# Varying a minibinder against a Pseudomonas metallopeptidase domain

The surface this binder covers is made mostly of loops, with a few strand residues among them, and it mixes small polar side chains with acidic, aromatic and aliphatic ones. It belongs to a peptidase metallopeptidase domain-containing protein from Pseudomonas, and the sequence here may be just one domain of it.

The target sequence: MTNLSTATLGFTSIRTHDSDIYQTSPDKSHSRKTRAVSAPEKYWPQNSTLKIAVYDADEKALAQIKKAANLWLPHINLTFEFVSGEEGDIRIALDYGETQSGSSALGTNAQQVPLYLPTMVLPNPYDNPRFEAIAAHEFGHALGLHHEHLHPDRTIDFNTPAVYRHFKGHGSDEAIHKDILQRLAGKNVAASEYDKNSIMHYGFSSDVLWKQPAIPWPTRLTELDKSFIASQYPKP

The starting design, a helical minibinder of 75 residues: MKAKEVFEILEKDPELKETIELFKYFLKFPQIVEVFEEVKENIKNLPESKKERLREKAQLFDSPNVKRQMLELLK

Computed backbone of the complex, before any changes:
Amino acid sequence: MTNLSTATLGFTSIRTHDSDIYQTSPDKSHSRKTRAVSAPEKYWPQNSTLKIAVYDADEKALAQIKKAANLWLPHINLTFEFVSGEEGDIRIALDYGETQSGSSALGTNAQQVPLYLPTMVLPNPYDNPRFEAIAAHEFGHALGLHHEHLHPDRTIDFNTPAVYRHFKGHGSDEAIHKDILQRLAGKNVAASEYDKNSIMHYGFSSDVLWKQPAIPWPTRLTELDKSFIASQYPKP
Amino acid sequence: MKAKEVFEILEKDPELKETIELFKYFLKFPQIVEVFEEVKENIKNLPESKKERLREKAQLFDSPNVKRQMLELLK
């Protein structure tokens, strides 16, 4: 399978109310104090505690979820409290189909999700060697991070017709444009130095690129991921 | 029963197969409002007898959360 996030292109990690992303030619004299692409209006309040509920997970699955969340935790001015039961700010279900993909609401968009529904879906951790990377990626969305390949300064030369053909089964052309091809810009986007290795970046086969080698799926947070999220949720 | 096993059983009934595909789709993307509203509208229009059958079958799920999500959609 060429893409772990194919199930997410039309409908996963989508911010249901924030489709109005404008391309900008930002004024270079103003500081763009961020690294990565994010939605600051979707950030959780600084110094808050987020309650995390995990549905139906055994101890091993729960430990793996905690490990992935804790990859972010040292770098943010937030506290994670894993709770018993099914109520929480972040509510995690494991995927019934044992797929190698996940989904998550973007930041505080989770508050718009009815309380009896999960805000995040993760793959079955027992059967997926990429579980930690996928979970870390979805926690990035839960903190307010967009996909890095949508960065306005990305260095990806997409073969646009091949992208539409390759991803045709995963959504409409509009969804493919929004999730793969657009460049995020505008008032509600913080952007910094493009990081092609970010945990928030997709992998892409060379079949959808012009004269570029394939872009591998990320496996871990980069130093840029860490420094960016720290700048967005600064510790006192 | 695990959700995958329940769905495999229910999909064998051609009268339920399409509805089960909607439930599976919803369970992958429950945080997307458009998905939730689309699935609810399709299920709302099902015959009451089919909804009642599905409510009975929802009891097969081991997961309280999966059961709750399906029962909420079947209201």

Each step makes one or two mutations in the running best and compares the result with it. All structures and changes in binding are computed, and none has been measured.

## Step 1: A3P

What does proline do at position 3, early in the binder's first helix? It gives what is expected to be a much weaker binder. Ala3 rests against the target's Tyr96, whereas Pro3 meets Glu86 and Tyr116 in a shifted pose that costs the binder's Gln31 and Asn65 some of their packing. Proline's constrained backbone may alter how this helix sits. The starting design remains the running best.

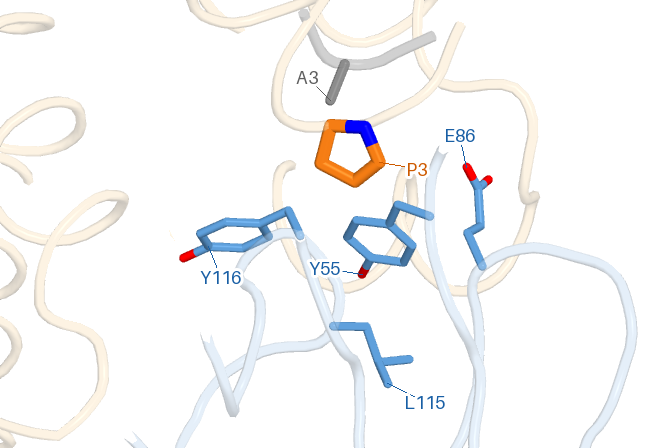
A3P near target Glu86 and Tyr116, with the old binder laid onto the new pose, the old side chain gray, the new one orange and target residues blue. Dashes in these pictures mark polar contacts in a single prediction; only those that persist from model to model count as bonds in the text.

## Step 2: P64F

How does phenylalanine fare in place of Pro64, at the start of the binder's fifth helix? The variant is expected to be a weaker binder. Proline only grazes the target's Glu86, while Phe64 makes a backbone hydrogen bond to it. That apparent gain does not explain the result, and the mutation is dropped.

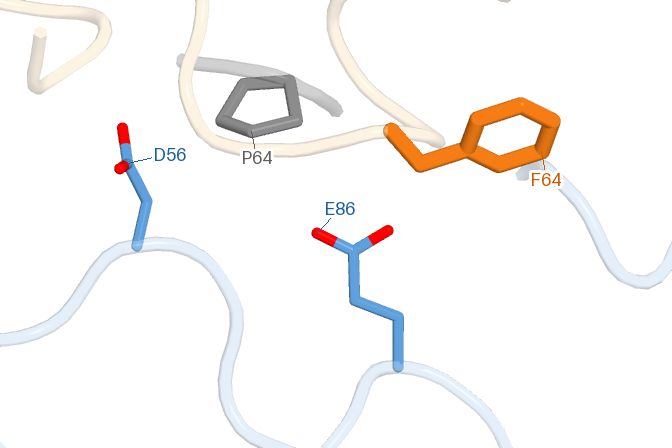
P64F beside target Asp56 and Glu86.

## Step 3: K28R+F29Y

What about two conservative mutations where the binder's second helix runs into a loop? Predicted binding stays about the same. Arg28 keeps lysine's backbone hydrogen bond to the target's Ser103, adding a salt bridge to Asp95 and packing against Thr99. Tyr29 lies on the target's Leu9 and Thr12, where phenylalanine only brushed Phe11 and Ser103.

Meanwhile, the binder's Gln31 loses target Val113. That loss, or the cost of taking polar groups out of water, may offset the gains. Neither mutation is kept.

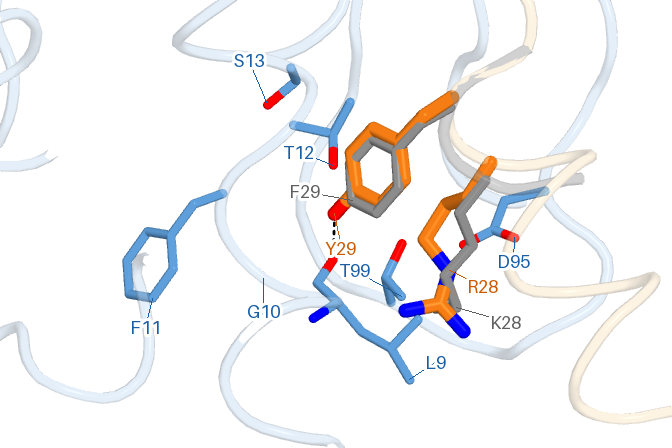
K28R+F29Y with target Leu9, Thr12, Asp95 and Thr99.

## Step 4: K24M+K28Y

What happens when two lysines in the second helix become methionine and tyrosine? A much weaker binder is expected. In the running best, Lys24 just reaches the target's Tyr96 and Lys28 makes its backbone hydrogen bond to target Ser103. The variant cannot be placed reliably on the target, so its contacts are uncertain and neither mutation can be singled out. Both are dropped.

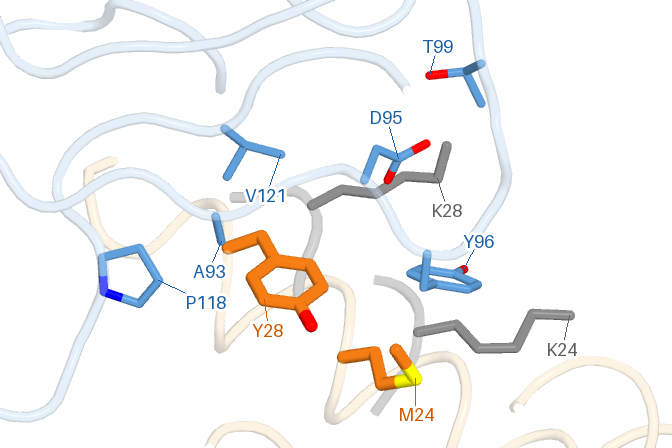
K24M+K28Y laid onto the earlier design's pose, near target Asp95, Tyr96 and Thr99.

## Step 5: F36I

Does it matter if Phe36, in the binder's third helix, becomes isoleucine? It does: this is expected to be a weaker binder. Neither side chain holds a steady contact with the target, and the binder's Ile32 even gains one with target Arg15, so the contacts offer no explanation. Isoleucine's branched side chain may suit the helix less well. Phe36 stays.

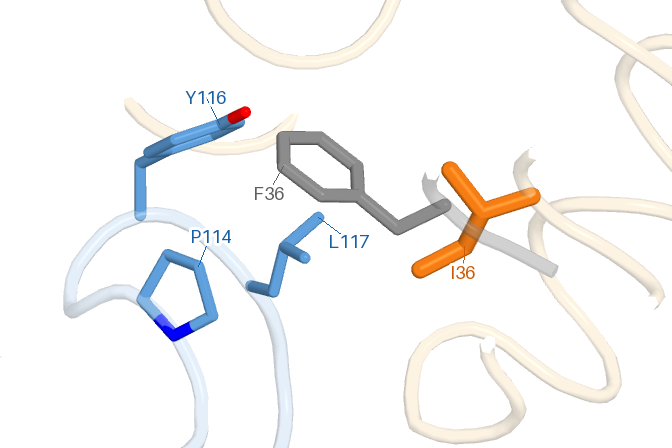
F36I with target Pro114, Tyr116 and Leu117.

## Step 6: Q31F

What does phenylalanine do at position 31, in the loop after the second helix? The result is expected to be a stronger binder. Gln31 hydrogen-bonds to the target's Ser103 and packs against Ser104, Ala105, Val113 and Thr119. Phe31 gives up the hydrogen bond and lies against all five, suggesting that these small side chains offer a good seat for a broad nonpolar ring.

The pose also shifts. The binder's Phe36 reaches target Tyr116, and its Pro64 and Asn65 engage target Asp56, although its Gln69 leaves target Leu117. The Q31F design becomes the running best.

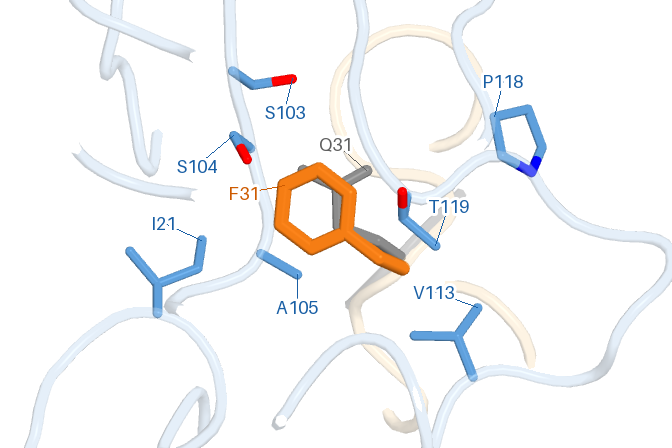
Q31F among target Ser103, Ser104, Ala105, Val113 and Thr119.

## Step 7: P64F

How does P64F fare with Phe31 in place? This time a much weaker binder is expected. Pro64 packs against the target's Asp56, but Phe64 again makes a backbone hydrogen bond to target Glu86, and the binder moves. Its Phe36 loses target Tyr116 and Leu117, and its Asn65 loses the bond to Asp56. New contacts elsewhere apparently fail to compensate, and the running best keeps Pro64.

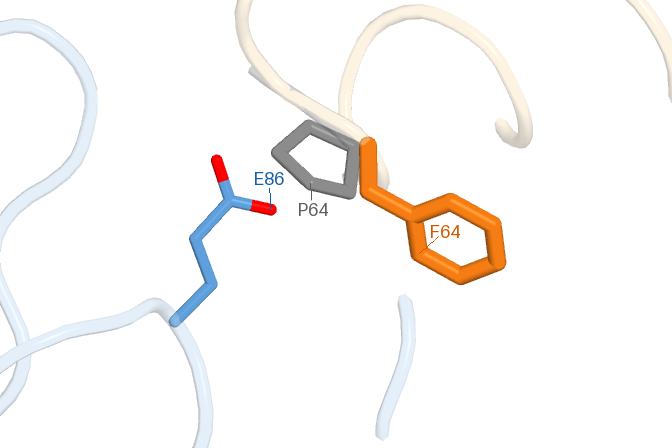
P64F beside target Glu86, with the old binder laid onto the new pose.

## Step 8: F26S+P64F

And if P64F comes with serine at position 26, in the second helix? The pair is expected to make a much stronger binder. Phe26 packs against the target's Leu117, while Ser26 has no lasting contact. Phe64 now lies against target Tyr55 and Glu86 and makes a backbone hydrogen bond to Asp56. In the shifted pose, the binder's Ser63 also bonds to Asp56, and its Arg68 and Gln69 pack against target Tyr116 and Leu117, respectively.

Only F26S separates this variant from the previous one, so serine matters when Phe64 is present, perhaps because removing a bulky ring lets the fifth helix settle differently. Its effect without Phe64 is untested. Both mutations join Q31F in the running best.

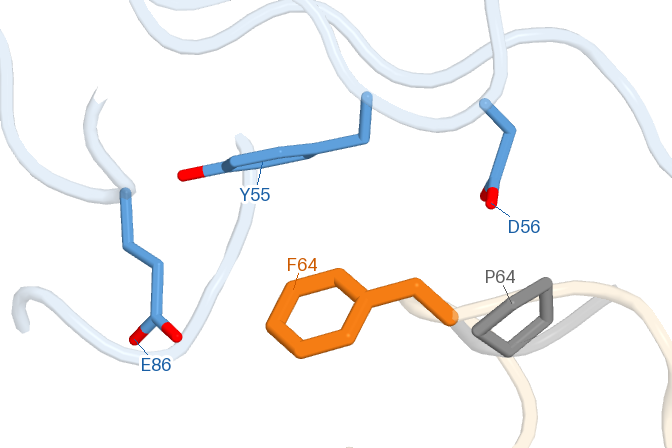
P64F with target Tyr55, Asp56 and Glu86.

## Step 9: K28R+N65R

What comes of putting arginine in both the second and fifth helices? The design is expected to be a much weaker binder. Arg28 keeps the backbone bond to the target's Ser103 but trades Tyr96 for Thr99. Arg65 retains asparagine's contacts with target Tyr55, Asp56, Ala93 and Pro118. The pose shifts, possibly to accommodate the larger side chains, but the contacts do little to explain so large a drop. Neither mutation is carried forward.

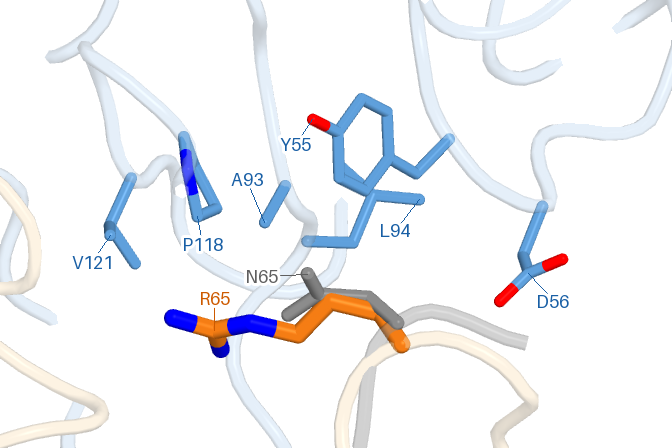
N65R among target Tyr55, Asp56, Ala93 and Pro118.

## Step 10: N65L

How does leucine, closer to asparagine in size, do at position 65? A weaker binder is expected. Leu65 still packs against the target's Tyr55, Ala93 and Pro118, but the backbone hydrogen bond to Asp56 disappears, as does the contact between binder Gln69 and target Leu117. Asparagine may help position this helix in a way that a greasier side chain cannot. Asn65 stays.

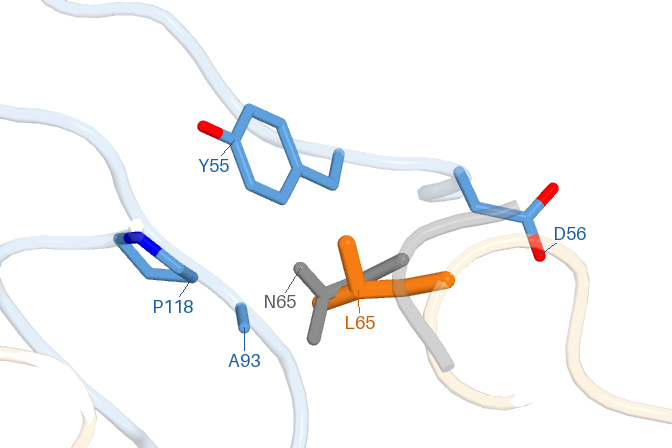
N65L with target Tyr55, Asp56, Ala93 and Pro118.

## Step 11: Q69F

What if the binder's Gln69, a turn further along the fifth helix, becomes phenylalanine? This variant is expected to be a much weaker binder. Glutamine touches the target's Leu117, and the ring covers both Tyr116 and Leu117. As the pose shifts, however, the binder's Phe36 loses those same two residues, and its Ser63 switches from target Asp56 to Glu86. The new ring seems to compete for a surface that is already occupied, and it is not kept.

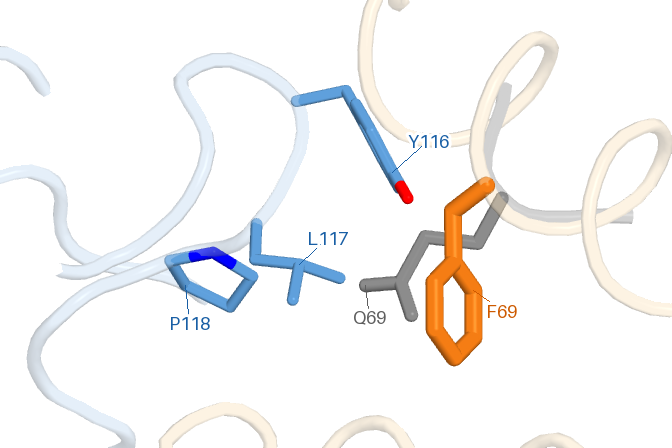
Q69F beside target Tyr116, Leu117 and Pro118.

## Step 12: F64Y

Does adding a hydroxyl to the binder's Phe64 change anything? The variant is expected to bind about as well as the running best. Tyr64 keeps the backbone bond to the target's Asp56 and the packing against Glu86, gaining a hydrogen bond to Glu86 while losing Tyr55. This looks like an even trade, and Phe64 stays.

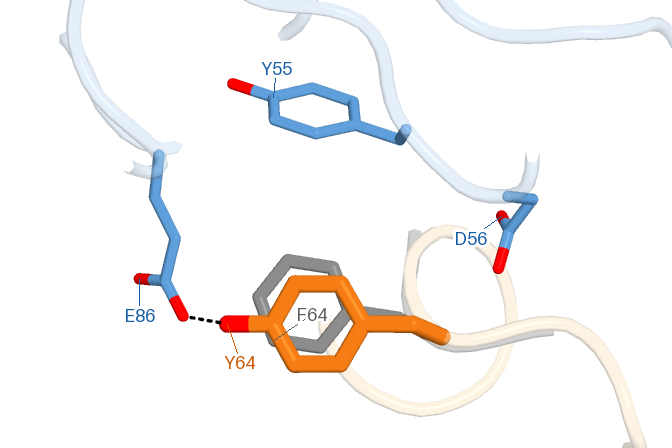
F64Y with target Tyr55, Asp56 and Glu86.

## Step 13: I32E+F64H

What about histidine at 64, together with glutamate at loop position 32? Expected binding is essentially unchanged. Ile32 has no steady partner and Glu32 only skims the target's Ser13, so the new charge probably remains in water. His64 behaves like tyrosine, bonding to target Asp56 and Glu86 without packing against Tyr55. The running best is unchanged.

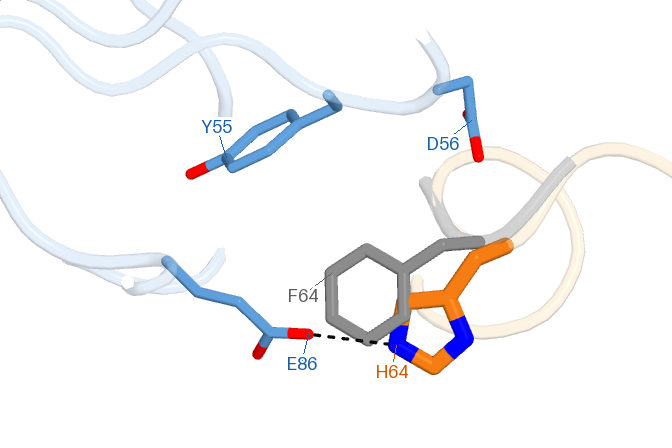
F64H with target Tyr55, Asp56 and Glu86.

## Step 14: F31A+F64P

What happens with alanine at 31 and proline back at 64? Together they are expected to make a weaker binder. Of the five target residues under Phe31, alanine reaches only Ala105. Pro64 touches target Asp56 but lacks the backbone hydrogen bond and the packing against Tyr55 and Glu86. Either loss could contribute, and this step cannot separate them. Both phenylalanines stay.

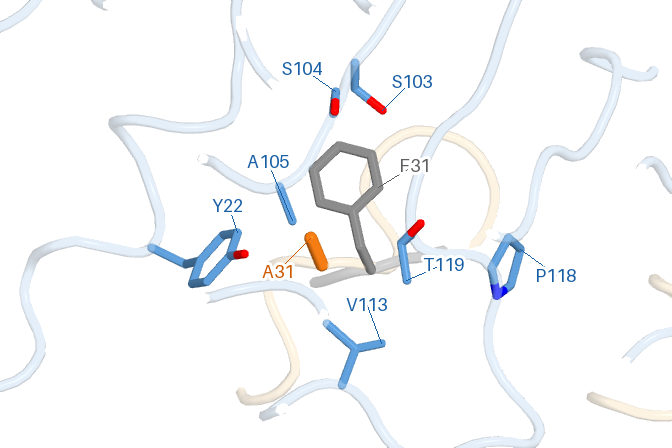
F31A among target Ser103, Ser104, Ala105, Val113 and Thr119.

## Step 15: F31M+V33Y

How does methionine at 31 fare alongside tyrosine at 33, in the third helix? The design is expected to be neither a stronger nor a weaker binder. Met31 holds the target's Ser103, Ser104 and Ala105 but lets go of Val113 and Thr119. Tyr33 keeps valine's contacts with target Val113 and Pro114 and adds Gln112, while the binder's Glu37 gains a hydrogen bond to target Tyr116. Gains may balance losses, and the pair is not adopted.

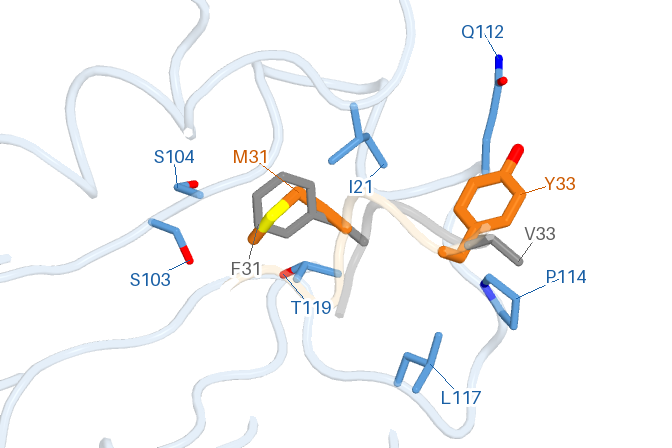
F31M+V33Y with target Ser103, Ser104, Gln112 and Pro114.

## Step 16: K28Y+F29K

What if position 28 becomes aromatic and position 29 takes the positive charge? The prediction is a much weaker binder. Tyr28 packs against the target's Leu94 and Asp95, giving up lysine's contact with Tyr96 and backbone bond to Ser103. Lys29 hardly reaches target Glu98, where phenylalanine rested on Thr12 and Ser103.

The binder shifts, its Pro30 losing target Val121 and its Phe31 losing target Ala105. The pair appears to unseat the whole loop and is dropped.

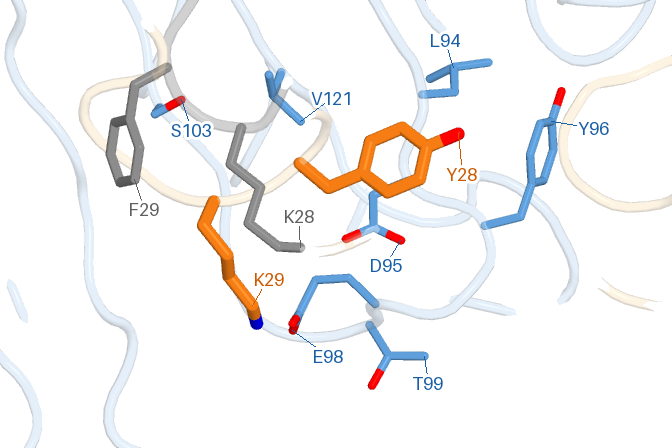
K28Y+F29K with target Leu94, Asp95, Tyr96, Glu98 and Ser103.

## Step 17: P30M

What does methionine do in place of the binder's Pro30, in that same loop? It is expected to give a much weaker binder. Proline packs against the target's Pro118 and Val121, while methionine keeps only Pro118. The pose changes, with binder Phe31 picking up Val121 and binder Phe29 losing target Ser103. Proline's rigid ring probably holds the loop in a shape that suits its neighbours, and it stays.

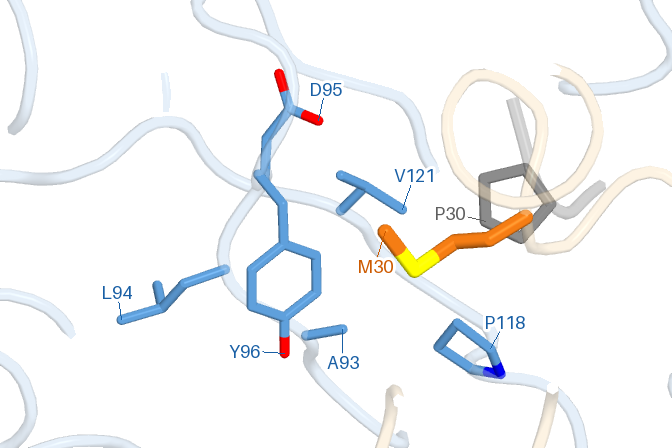
P30M near target Pro118 and Val121, with the old binder laid onto the new pose.

## Step 18: F64A

What happens when the binder's Phe64 becomes alanine? Little changes in predicted binding. Ala64 loses the packing against the target's Tyr55 and Glu86 but retains the backbone hydrogen bond to Asp56. Phenylalanine, tyrosine, histidine and alanine all share that bond and fare alike, which suggests that the backbone matters more than the ring in this pose. The running best keeps Phe64.

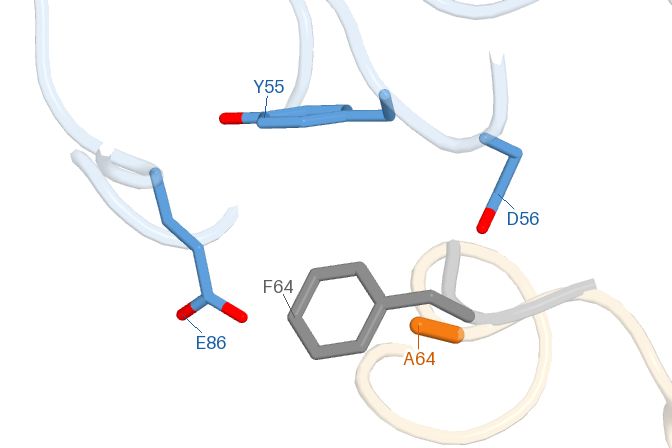
F64A with target Tyr55, Asp56 and Glu86.

## The overall best: F26S+Q31F+P64F

The design from step 8 is the overall best and is expected to be a much stronger binder than the start. Its interface is modelled with confidence.

Its sequence: MKAKEVFEILEKDPELKETIELFKYSLKFPFIVEVFEEVKENIKNLPESKKERLREKAQLFDSFNVKRQMLELLK

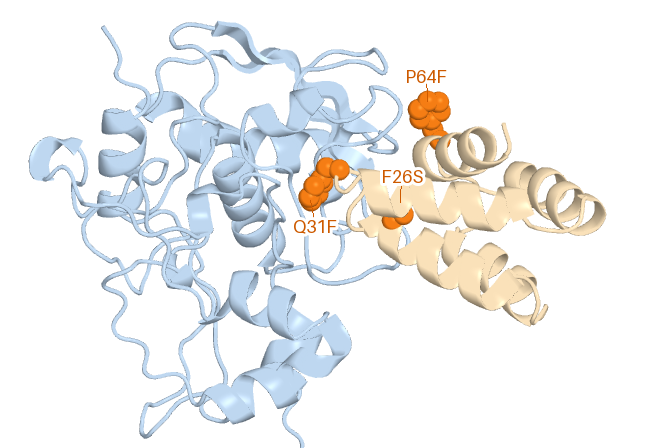
The whole final complex, with the target pale blue, the binder pale orange and the side chains changed by F26S+Q31F+P64F as orange spheres.

## What this target wants from a binder

The predictions favor an interface with two main anchors. One is the binder's stretch from 28 to 31. It does best with a rigid proline at 30 against the target's Pro118 and Val121, and a large nonpolar side chain at 31 over target Ser103, Ser104, Ala105, Val113 and Thr119. Phenylalanine fits there, and methionine is tolerated alongside V33Y. Lysine at 28 and an aromatic residue at 29 are the safer choices, since both variants with Tyr28 fare poorly, although each carries a second mutation.

The other anchor is the start of the fifth helix, where binder positions 63 to 65 hydrogen-bond to the target's Asp56. Asparagine is preferred at 65. Position 64 accepts small or aromatic side chains when 26 is serine, but phenylalanine at both 26 and 64 is a combination to avoid.

Between the anchors, the binder's Phe36, Arg68, Gln69 and Glu72 cover the target's Tyr116 and Leu117, and the predictions favor keeping the ring at 36 without adding another at 69. They also disfavor proline at binder position 3, where alanine helps cover target Tyr96. Throughout, a new local contact seems to be worth little if it pulls either anchor out of place.